Engineer: The target is an XRE family transcriptional regulator from Bacillota.

Target sequence: MKKSLSEARVEMGYTQDEMSKLLKIGISTYNQYETGARNVPAEIVDEISRILKIEKSEFFLPTKFTISKLKAS

Starting nanobody, numbered sequentially along the chain: QVQLQESGGGLVQAGGSLRLSCAKSGRDSSIIKMGWFRQAPGKEREFVAAINLQLDTTNYADSVKGRFTILRDKGMNTAYLQMNSLEPEDTAVYYCAAGQFTPTYTTPKTFWGQGTQVTVSS

This is the structural model for those sequences.
């Protein structure tokens, strides 16, 4: 079963702040990646996979469509 | 096997100070941080402080910010918790933790000490 970015991060014991520092990005930017408010650049997805020691195929990134518009009219 | 041994607990008057120590023996590549949790009678265990061993950054519970300082010994696998301006509400068993955890989430890769009692009298 795929896990969300938030689940993968927490299972490895990292806070959002720690992730932002490891990725060298702002904490608000990282939070937006986890909430789906901002698309994650491919190079950042690669770094996330490396930091969390997880294959890209094993986690998903939430999007506003996935979270808020499952059955949008 | 990773083992954690806490020391430095005891009885102290309100306003006083204590320093807790946690010596880690053994190695495990999954250990990214060391820290402290505490549990008061009738309450759930709560996060106190942590230091990230990769970043050297610290994180504190709001209730202890400005009063407690987490430190570590470079290369000796020892973490310290300097506790100043102690209040009766700080009375608890303090547990050292090492491994993978956040303030709100502990994992199967969290290693725990046996705990040390801190009692703050008024």
């Amino acid at each position: 079963m795929k896990k969300s970015l938030s689940e993968a991060r927490v299972e490895m014991g990292y806070t959002q702040d720690e992730m932002s520092k490891l990725l060298k990005i702002g904490i608000s930017t990282y939070n937006q990646y986890e909430t789906g408010a901002r698309n994650v650049p491919a190079e950042i997805v690669d770094e996330i996979s490396r930091i969390l020691k997880i294959e890209k195929s094993e986690f998903f990134l939430p999007t506003k469509f996935t979270i808020s518009k499952l059955k949008a009219s | 096997q990773v083992q954690l041994q806490e020391s430095g607990g005891g009885l102290v008057q309100a306003g006083g100070s204590l320093r807790l120590s946690c010596a880690k023996s053994g190695r495990d590549s999954s250990i990214i941080k060391m820290g402290w949790f505490r549990q008061a009678p009738g309450k759930e265990r709560e996060f106190v402080a942590a230091i990230n061993l990769q970043l050297d950054t610290t994180n504190y519970a709001d209730s202890v910010k400005g009063r407690f300082t987490i430190l570590r010994d470079k290369g000796m696998n020892t973490a310290y918790l300097q506790m100043n301006s102690l209040e009766p509400e700080d009375t608890a068993v303090y547990y050292c933790a090492a491994g993978q955890f956040t303030p709100t989430y502990t994992t199967p890769k969290t290693f725990w000490g046996q705990g040390t009692q801190v009692t703050v009298s008024s």

Analyst: All structures and outcomes here come from computational prediction, and real binding may differ.

Engineer: In the binder's CDR1, Ile32 rests against the target's Gly13 and Tyr14. After I32L, is the binder predicted to bind more or less avidly?

Analyst: Less avidly, it seems. Leucine keeps the contact with Tyr14 but loses Gly13. The two side chains are the same size, so shape probably matters: isoleucine branches nearer the backbone, which may suit this spot. The starting design remains the running best.

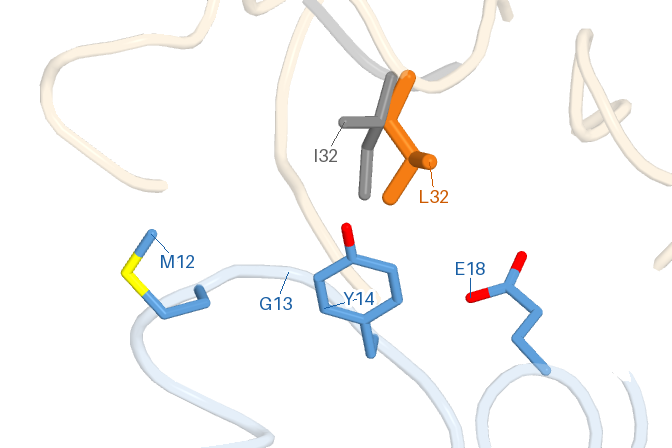
I32L beside the target's Met12, Gly13, Tyr14 and Glu18, with the old side chain gray, the new one orange and target residues blue. Here and below, any dashes link polar atoms that lie close in one sampled model; the discussion ignores those that don't recur across predictions.

Engineer: The binder's Gln100, in CDR3, lies against the target's Met12. How does Q100N look for binding?

Analyst: Very poor; predicted binding deteriorates sharply, and the model finds no reliable placement for the binder. Asparagine keeps the amide but is one carbon shorter, so it may not reach far enough along Met12.

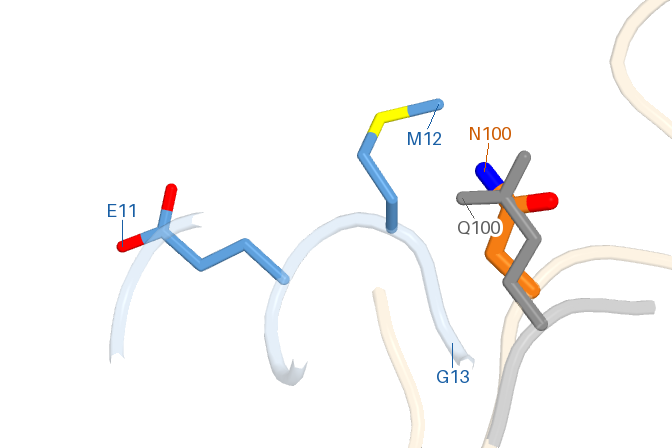
Q100N near the target's Glu11, Met12 and Gly13.

Engineer: The binder's Lys33 hydrogen-bonds to the backbone of the target's Gly13 and forms a salt bridge with its Glu18. Binder Asn52 touches and hydrogen-bonds to that same glutamate, while binder Tyr105 meets the target's Val10. Verdict on K33H+N52R+Y105V?

Analyst: Highly detrimental, by prediction, with no dependable arrangement of the complex. Histidine is shorter than lysine and mostly uncharged, so the salt bridge could be lost, but with three mutations together none can be singled out.

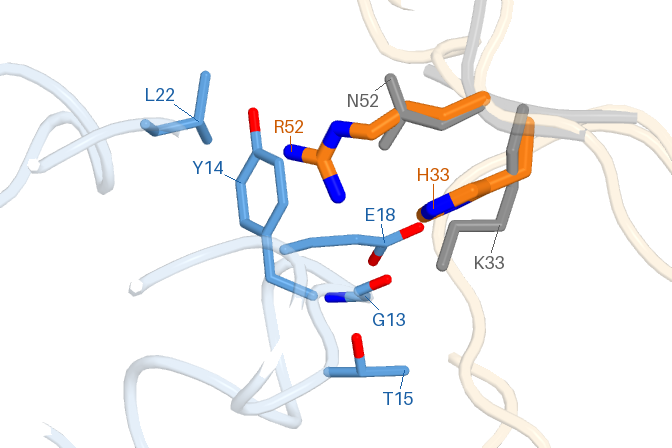
N52R and K33H laid onto the earlier design's pose, near the target's Gly13, Tyr14, Thr15, Glu18 and Leu22.

Engineer: Take the binder's Asn52 and Tyr105 again, on the target's Glu18 and Val10, along with binder Thr106, which has no consistent target contact. Tell me whether N52P+Y105H+T106V leaves the binder binding better or worse than the running best.

Analyst: Better, in the prediction, so this becomes the running best. Pro52 gives up the hydrogen bond but still sits against Glu18, His105 keeps Val10, and Val106 makes no lasting contact. Elsewhere, binder Ile32 gains the target's Met12 and binder Thr107 gains its Glu11, while binder Thr102 loses its Thr15. The loops may settle more favorably, though no single mutation can take the credit.

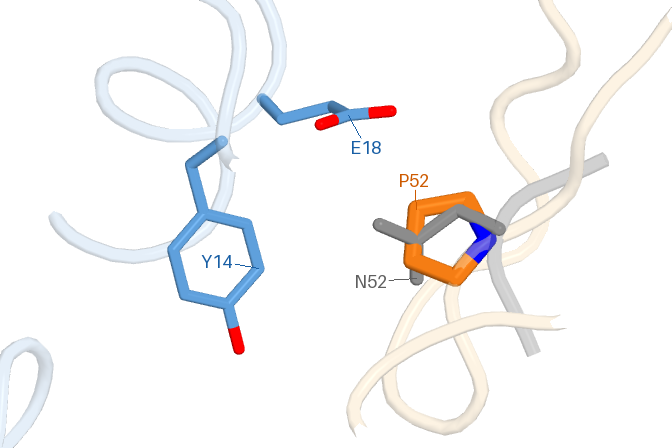
N52P beside the target's Tyr14 and Glu18.

Engineer: The binder's Lys33 still links the target's Gly13 backbone and Glu18. Would the K33R mutant be a stronger or a weaker candidate for binding?

Analyst: Much weaker, it seems; no convincing complex is predicted. Arginine keeps the positive charge, so charge alone appears insufficient. Its broad, flat guanidinium group may not fit where lysine's compact amine serves both partners.

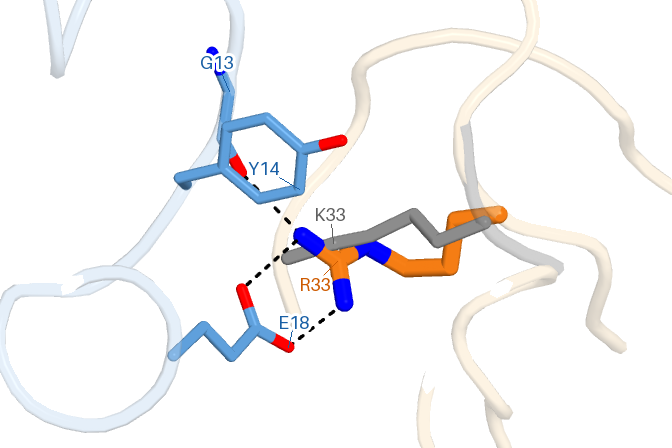
K33R near the target's Gly13, Tyr14 and Glu18.

Engineer: In the running best, binder Ser29 has a backbone hydrogen bond with the target's Lys53. Binder Leu55 touches the target's Glu18, Lys21 and Leu22, and binder Gln100 touches its Met12. After S29N+L55V+Q100R, is binding expected to be more or less avid?

Analyst: More avid, it seems, and all three carry into the new running best. Asn29 only grazes Lys53, and Val55 retains just Leu22. Arg100 stays against Met12, perhaps helped by its long hydrocarbon stem, but brings a positive charge near the positive Lys53. These contacts don't explain the gain.

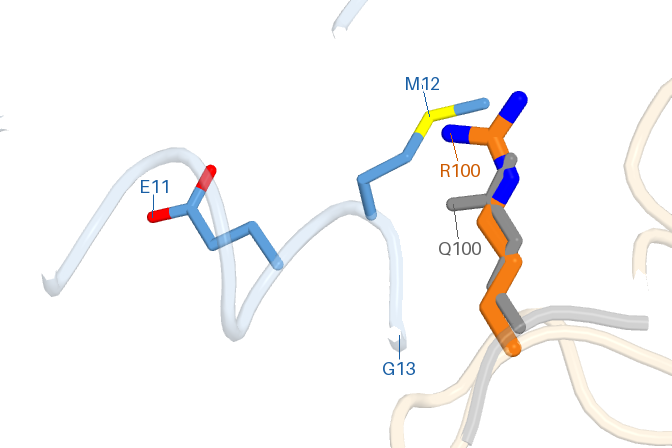
Q100R near the target's Glu11, Met12 and Gly13.

Engineer: On this new background, binder Lys33 has the same bonds to the target's Gly13 and Glu18. How does K33R look for binding now?

Analyst: Very poor again; predicted binding falls steeply and the binder's position is uncertain. The same result on two backgrounds strengthens the inference that this site needs lysine's geometry.

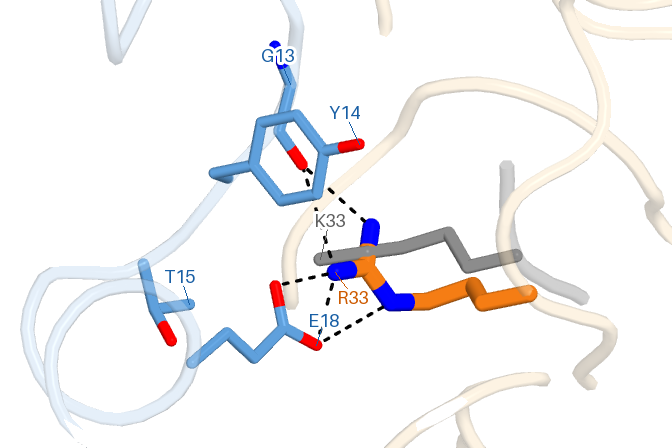
K33R near the target's Gly13, Tyr14, Thr15 and Glu18.

Engineer: Binder Arg100 leans on the target's Met12, close to the like charge of its Lys53. Verdict on R100I?

Analyst: Strongly detrimental in the model, which cannot place the binder with confidence. Removing the possible repulsion and offering methionine a hydrophobic partner is apparently not enough. Glutamine and arginine are both longer than asparagine and isoleucine, which suggests that reach matters here.

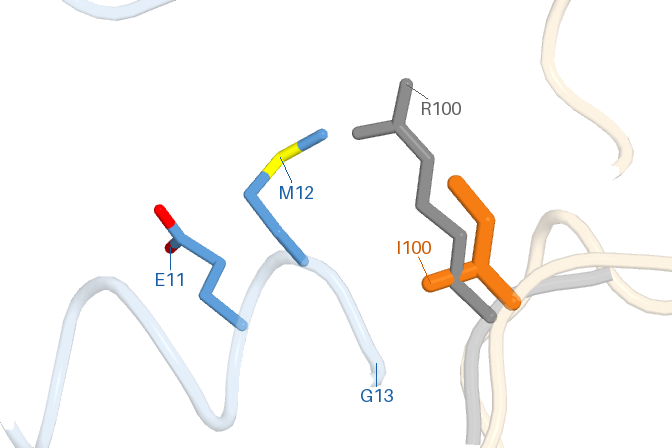
R100I near the target's Glu11, Met12 and Gly13.

Engineer: Binder Val55, in CDR2, touches only the target's Leu22. Tell me whether V55T leaves binding better or worse than the running best.

Analyst: Far worse, as predicted. Threonine still touches Leu22, so the contacts alone don't account for the drop. It swaps one of valine's methyl groups for a hydroxyl, probably a poor match for a nonpolar leucine.

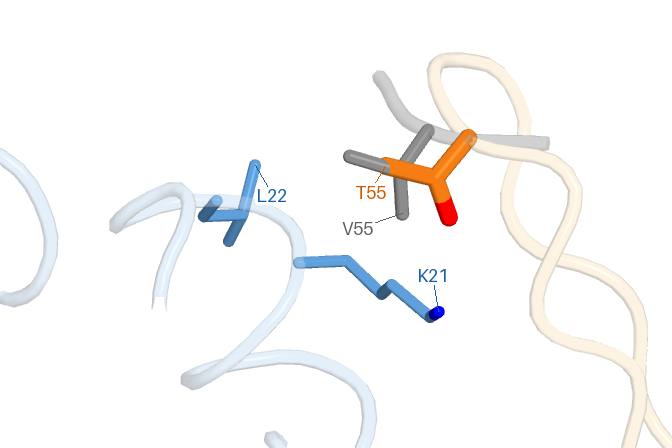
V55T beside the target's Lys21 and Leu22.

Engineer: Starting again from binder Val55 on the target's Leu22, would the V55L mutant be a stronger or a weaker candidate?

Analyst: Stronger, the prediction suggests, making it the running best. The restored leucine reaches the target's Glu18 and Lys21 as well as Leu22, probably covering the hydrocarbon parts of those charged side chains. This also implies that the earlier gain came from S29N, Q100R or both, despite L55V.

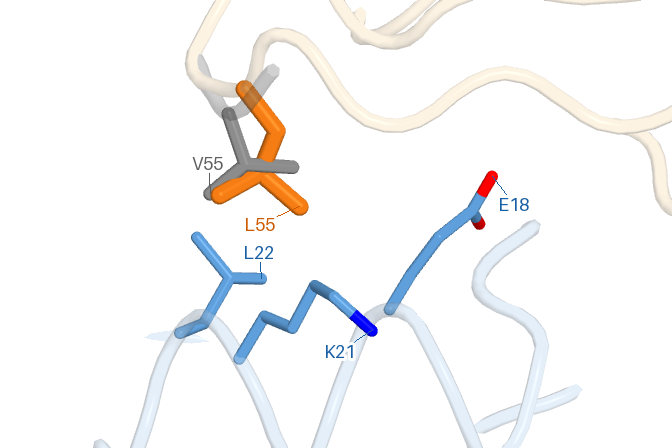
V55L beside the target's Glu18, Lys21 and Leu22.

Engineer: Binder Ile32 contacts the target's Gly13 and Tyr14, binder Arg100 meets its Met12 near Lys53, and binder Phe101 just brushes Gly13. After I32M+R100Y+F101N, does the modelled binder bind more or less avidly?

Analyst: Far less avidly, it seems, and no trustworthy complex emerges. Positions 32 and 100 have each been sensitive to side-chain shape, so either could contribute, but an effect of losing the phenylalanine can't be excluded.

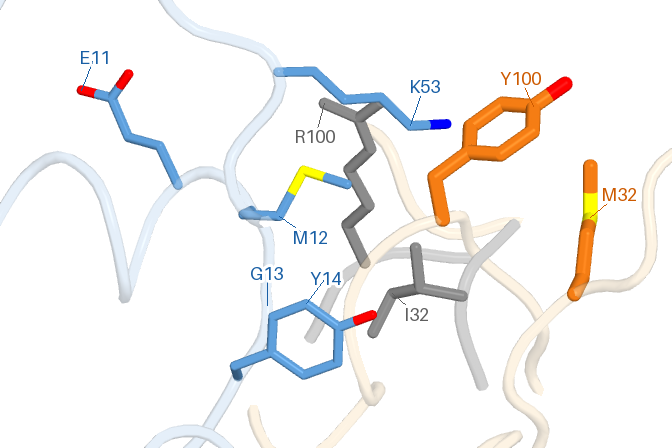
R100Y and I32M laid onto the earlier design's pose, near the target's Glu11, Met12, Gly13, Tyr14 and Lys53.

Engineer: Binder Lys33 holds the target's Gly13 and Glu18, while binder Asn59 and Pro103 make only glancing contact with its Thr15. How does K33E+N59H+P103L look for binding?

Analyst: Very poor; expected binding deteriorates greatly, with no settled docking position. Glutamate at 33 would face Glu18 with a like charge and could not donate the hydrogen bond to Gly13. That is a plausible cause, although the other two mutations may add to it.

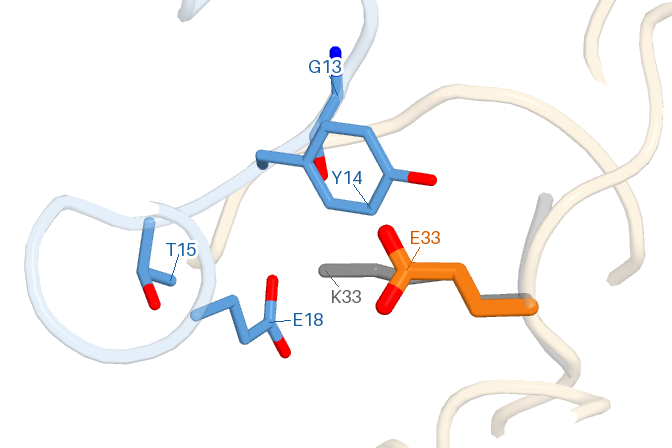
K33E laid onto the earlier design's pose, near the target's Gly13, Tyr14, Thr15 and Glu18.

Engineer: Binder Pro52 sits against the target's Glu18. Verdict on P52I?

Analyst: Severely detrimental, according to the prediction. Ile52 keeps Glu18, and both it and binder Thr102 pick up the target's Tyr14. However, binder Leu55 loses Glu18 and the target's Lys21, and binder Thr57 loses Lys21 too. The bulkier residue may push CDR2 away from that helix, costing more than the new contacts provide.

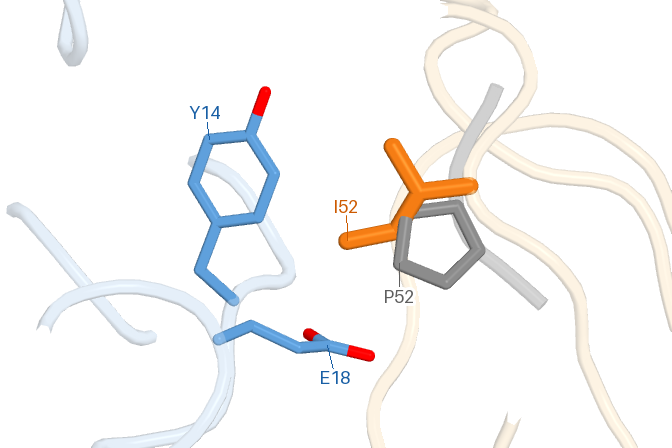
P52I beside the target's Tyr14 and Glu18.

Engineer: Binder Asn29 skims the target's Lys53, binder Lys33 bonds to its Gly13 and Glu18, and binder Arg100 lies on its Met12. Tell me whether N29D+K33Q+R100Y leaves binding better or worse than the running best.

Analyst: Much worse, computationally, with the binder's placement unresolved. Aspartate could in principle attract Lys53, but neutral glutamine cannot form the salt bridge to Glu18, and tyrosine replaces a flexible chain with a rigid ring. Their separate effects are unknown.

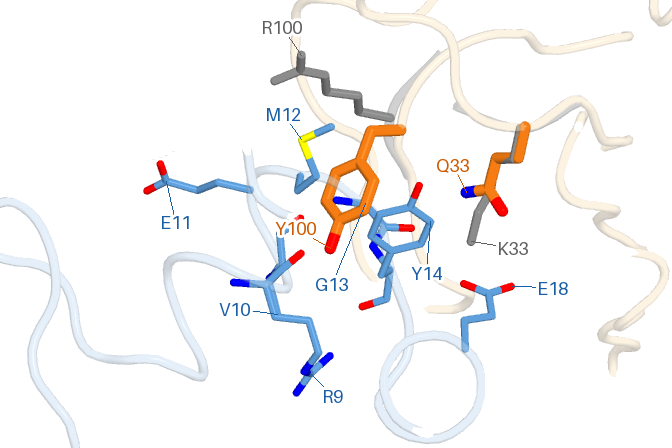
R100Y and K33Q laid onto the earlier design's pose, near target residues including Met12, Gly13, Tyr14 and Glu18.

Engineer: Binder Leu55 spans the target's Glu18, Lys21 and Leu22. Would the L55M mutant be a stronger or a weaker candidate?

Analyst: Weaker, going by the model. Methionine keeps Glu18 and Leu22 but loses Lys21. It is hydrophobic too, but its unbranched chain probably covers this patch less well than leucine's forked tip.

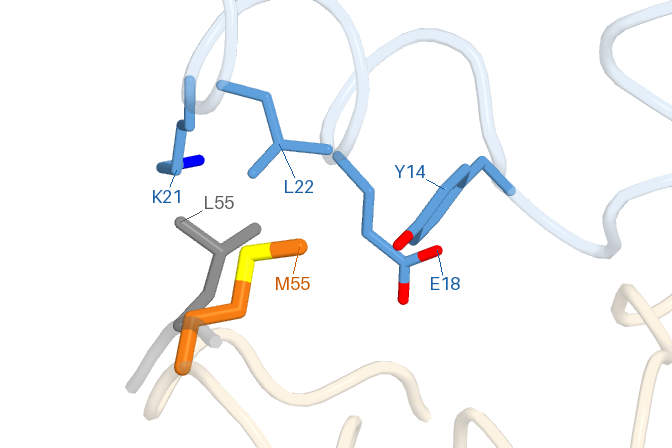
L55M near the target's Tyr14, Glu18, Lys21 and Leu22.

Engineer: Consider binder Lys33 on the target's Gly13 and Glu18, binder Leu55 on its Glu18, Lys21 and Leu22, and binder Arg100 on its Met12. After K33S+L55F+R100Y, is predicted binding more or less avid?

Analyst: Far less avid, it seems, and the model offers no credible complex. Serine is short and uncharged, so it is unlikely to replace lysine's bonds, and the two aromatic rings may crowd their sites. Tyr100 appears only alongside other mutations, so its own effect stays uncertain.

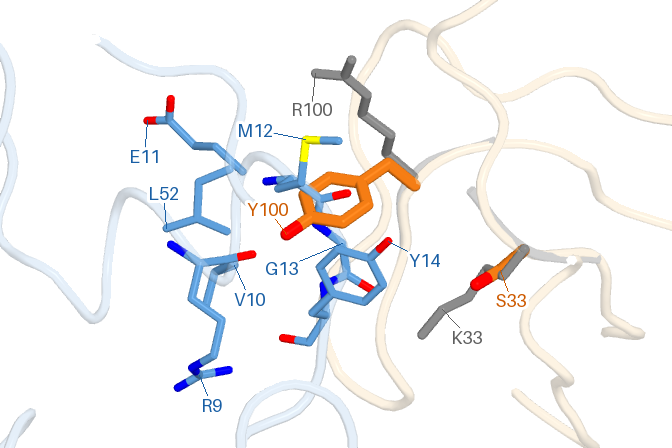
R100Y and K33S laid onto the earlier design's pose, near target residues including Glu11, Met12, Gly13 and Tyr14.

Engineer: Which design comes out best overall?

Analyst: The one carrying S29N+N52P+Q100R+Y105H+T106V, with Leu55 restored. It is predicted to bind far better than the start, though confidence in its interface is only moderate.

Its sequence: QVQLQESGGGLVQAGGSLRLSCAKSGRDNSIIKMGWFRQAPGKEREFVAAIPLQLDTTNYADSVKGRFTILRDKGMNTAYLQMNSLEPEDTAVYYCAAGRFTPTHVTPKTFWGQGTQVTVSS

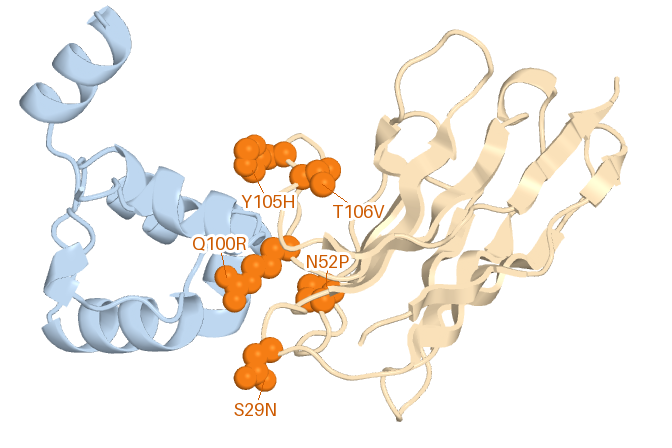
The whole final complex, with the target pale blue, the binder pale orange and the side chains that differ from the start as orange spheres.

Engineer: What does this target want from a binder?

Analyst: The predictions favor a close fit along the target's Val10 to Leu22, where a short loop joins two helices. Binder position 33 favors lysine, bonding to both the Gly13 backbone and Glu18. Position 32 favors isoleucine against Gly13 and Tyr14. Position 55 favors leucine across Glu18, Lys21 and Leu22, with binder Thr57 also meeting Lys21. Position 52 suits a compact residue such as proline beside Glu18, and position 100 a long, flexible, polar-tipped side chain against Met12. The binder's Thr102, His105 and Thr107 complete the interface on the target's Gly13, Val10 and Glu11, though their individual value is untested.

The predictions argue against replacing the binder's Lys33, even with arginine, and against shorter side chains at 100, extra bulk at 52, or a small or polar residue at 55. Even conservative swaps are predicted to cost binding here, so shape appears to matter as much as chemical class.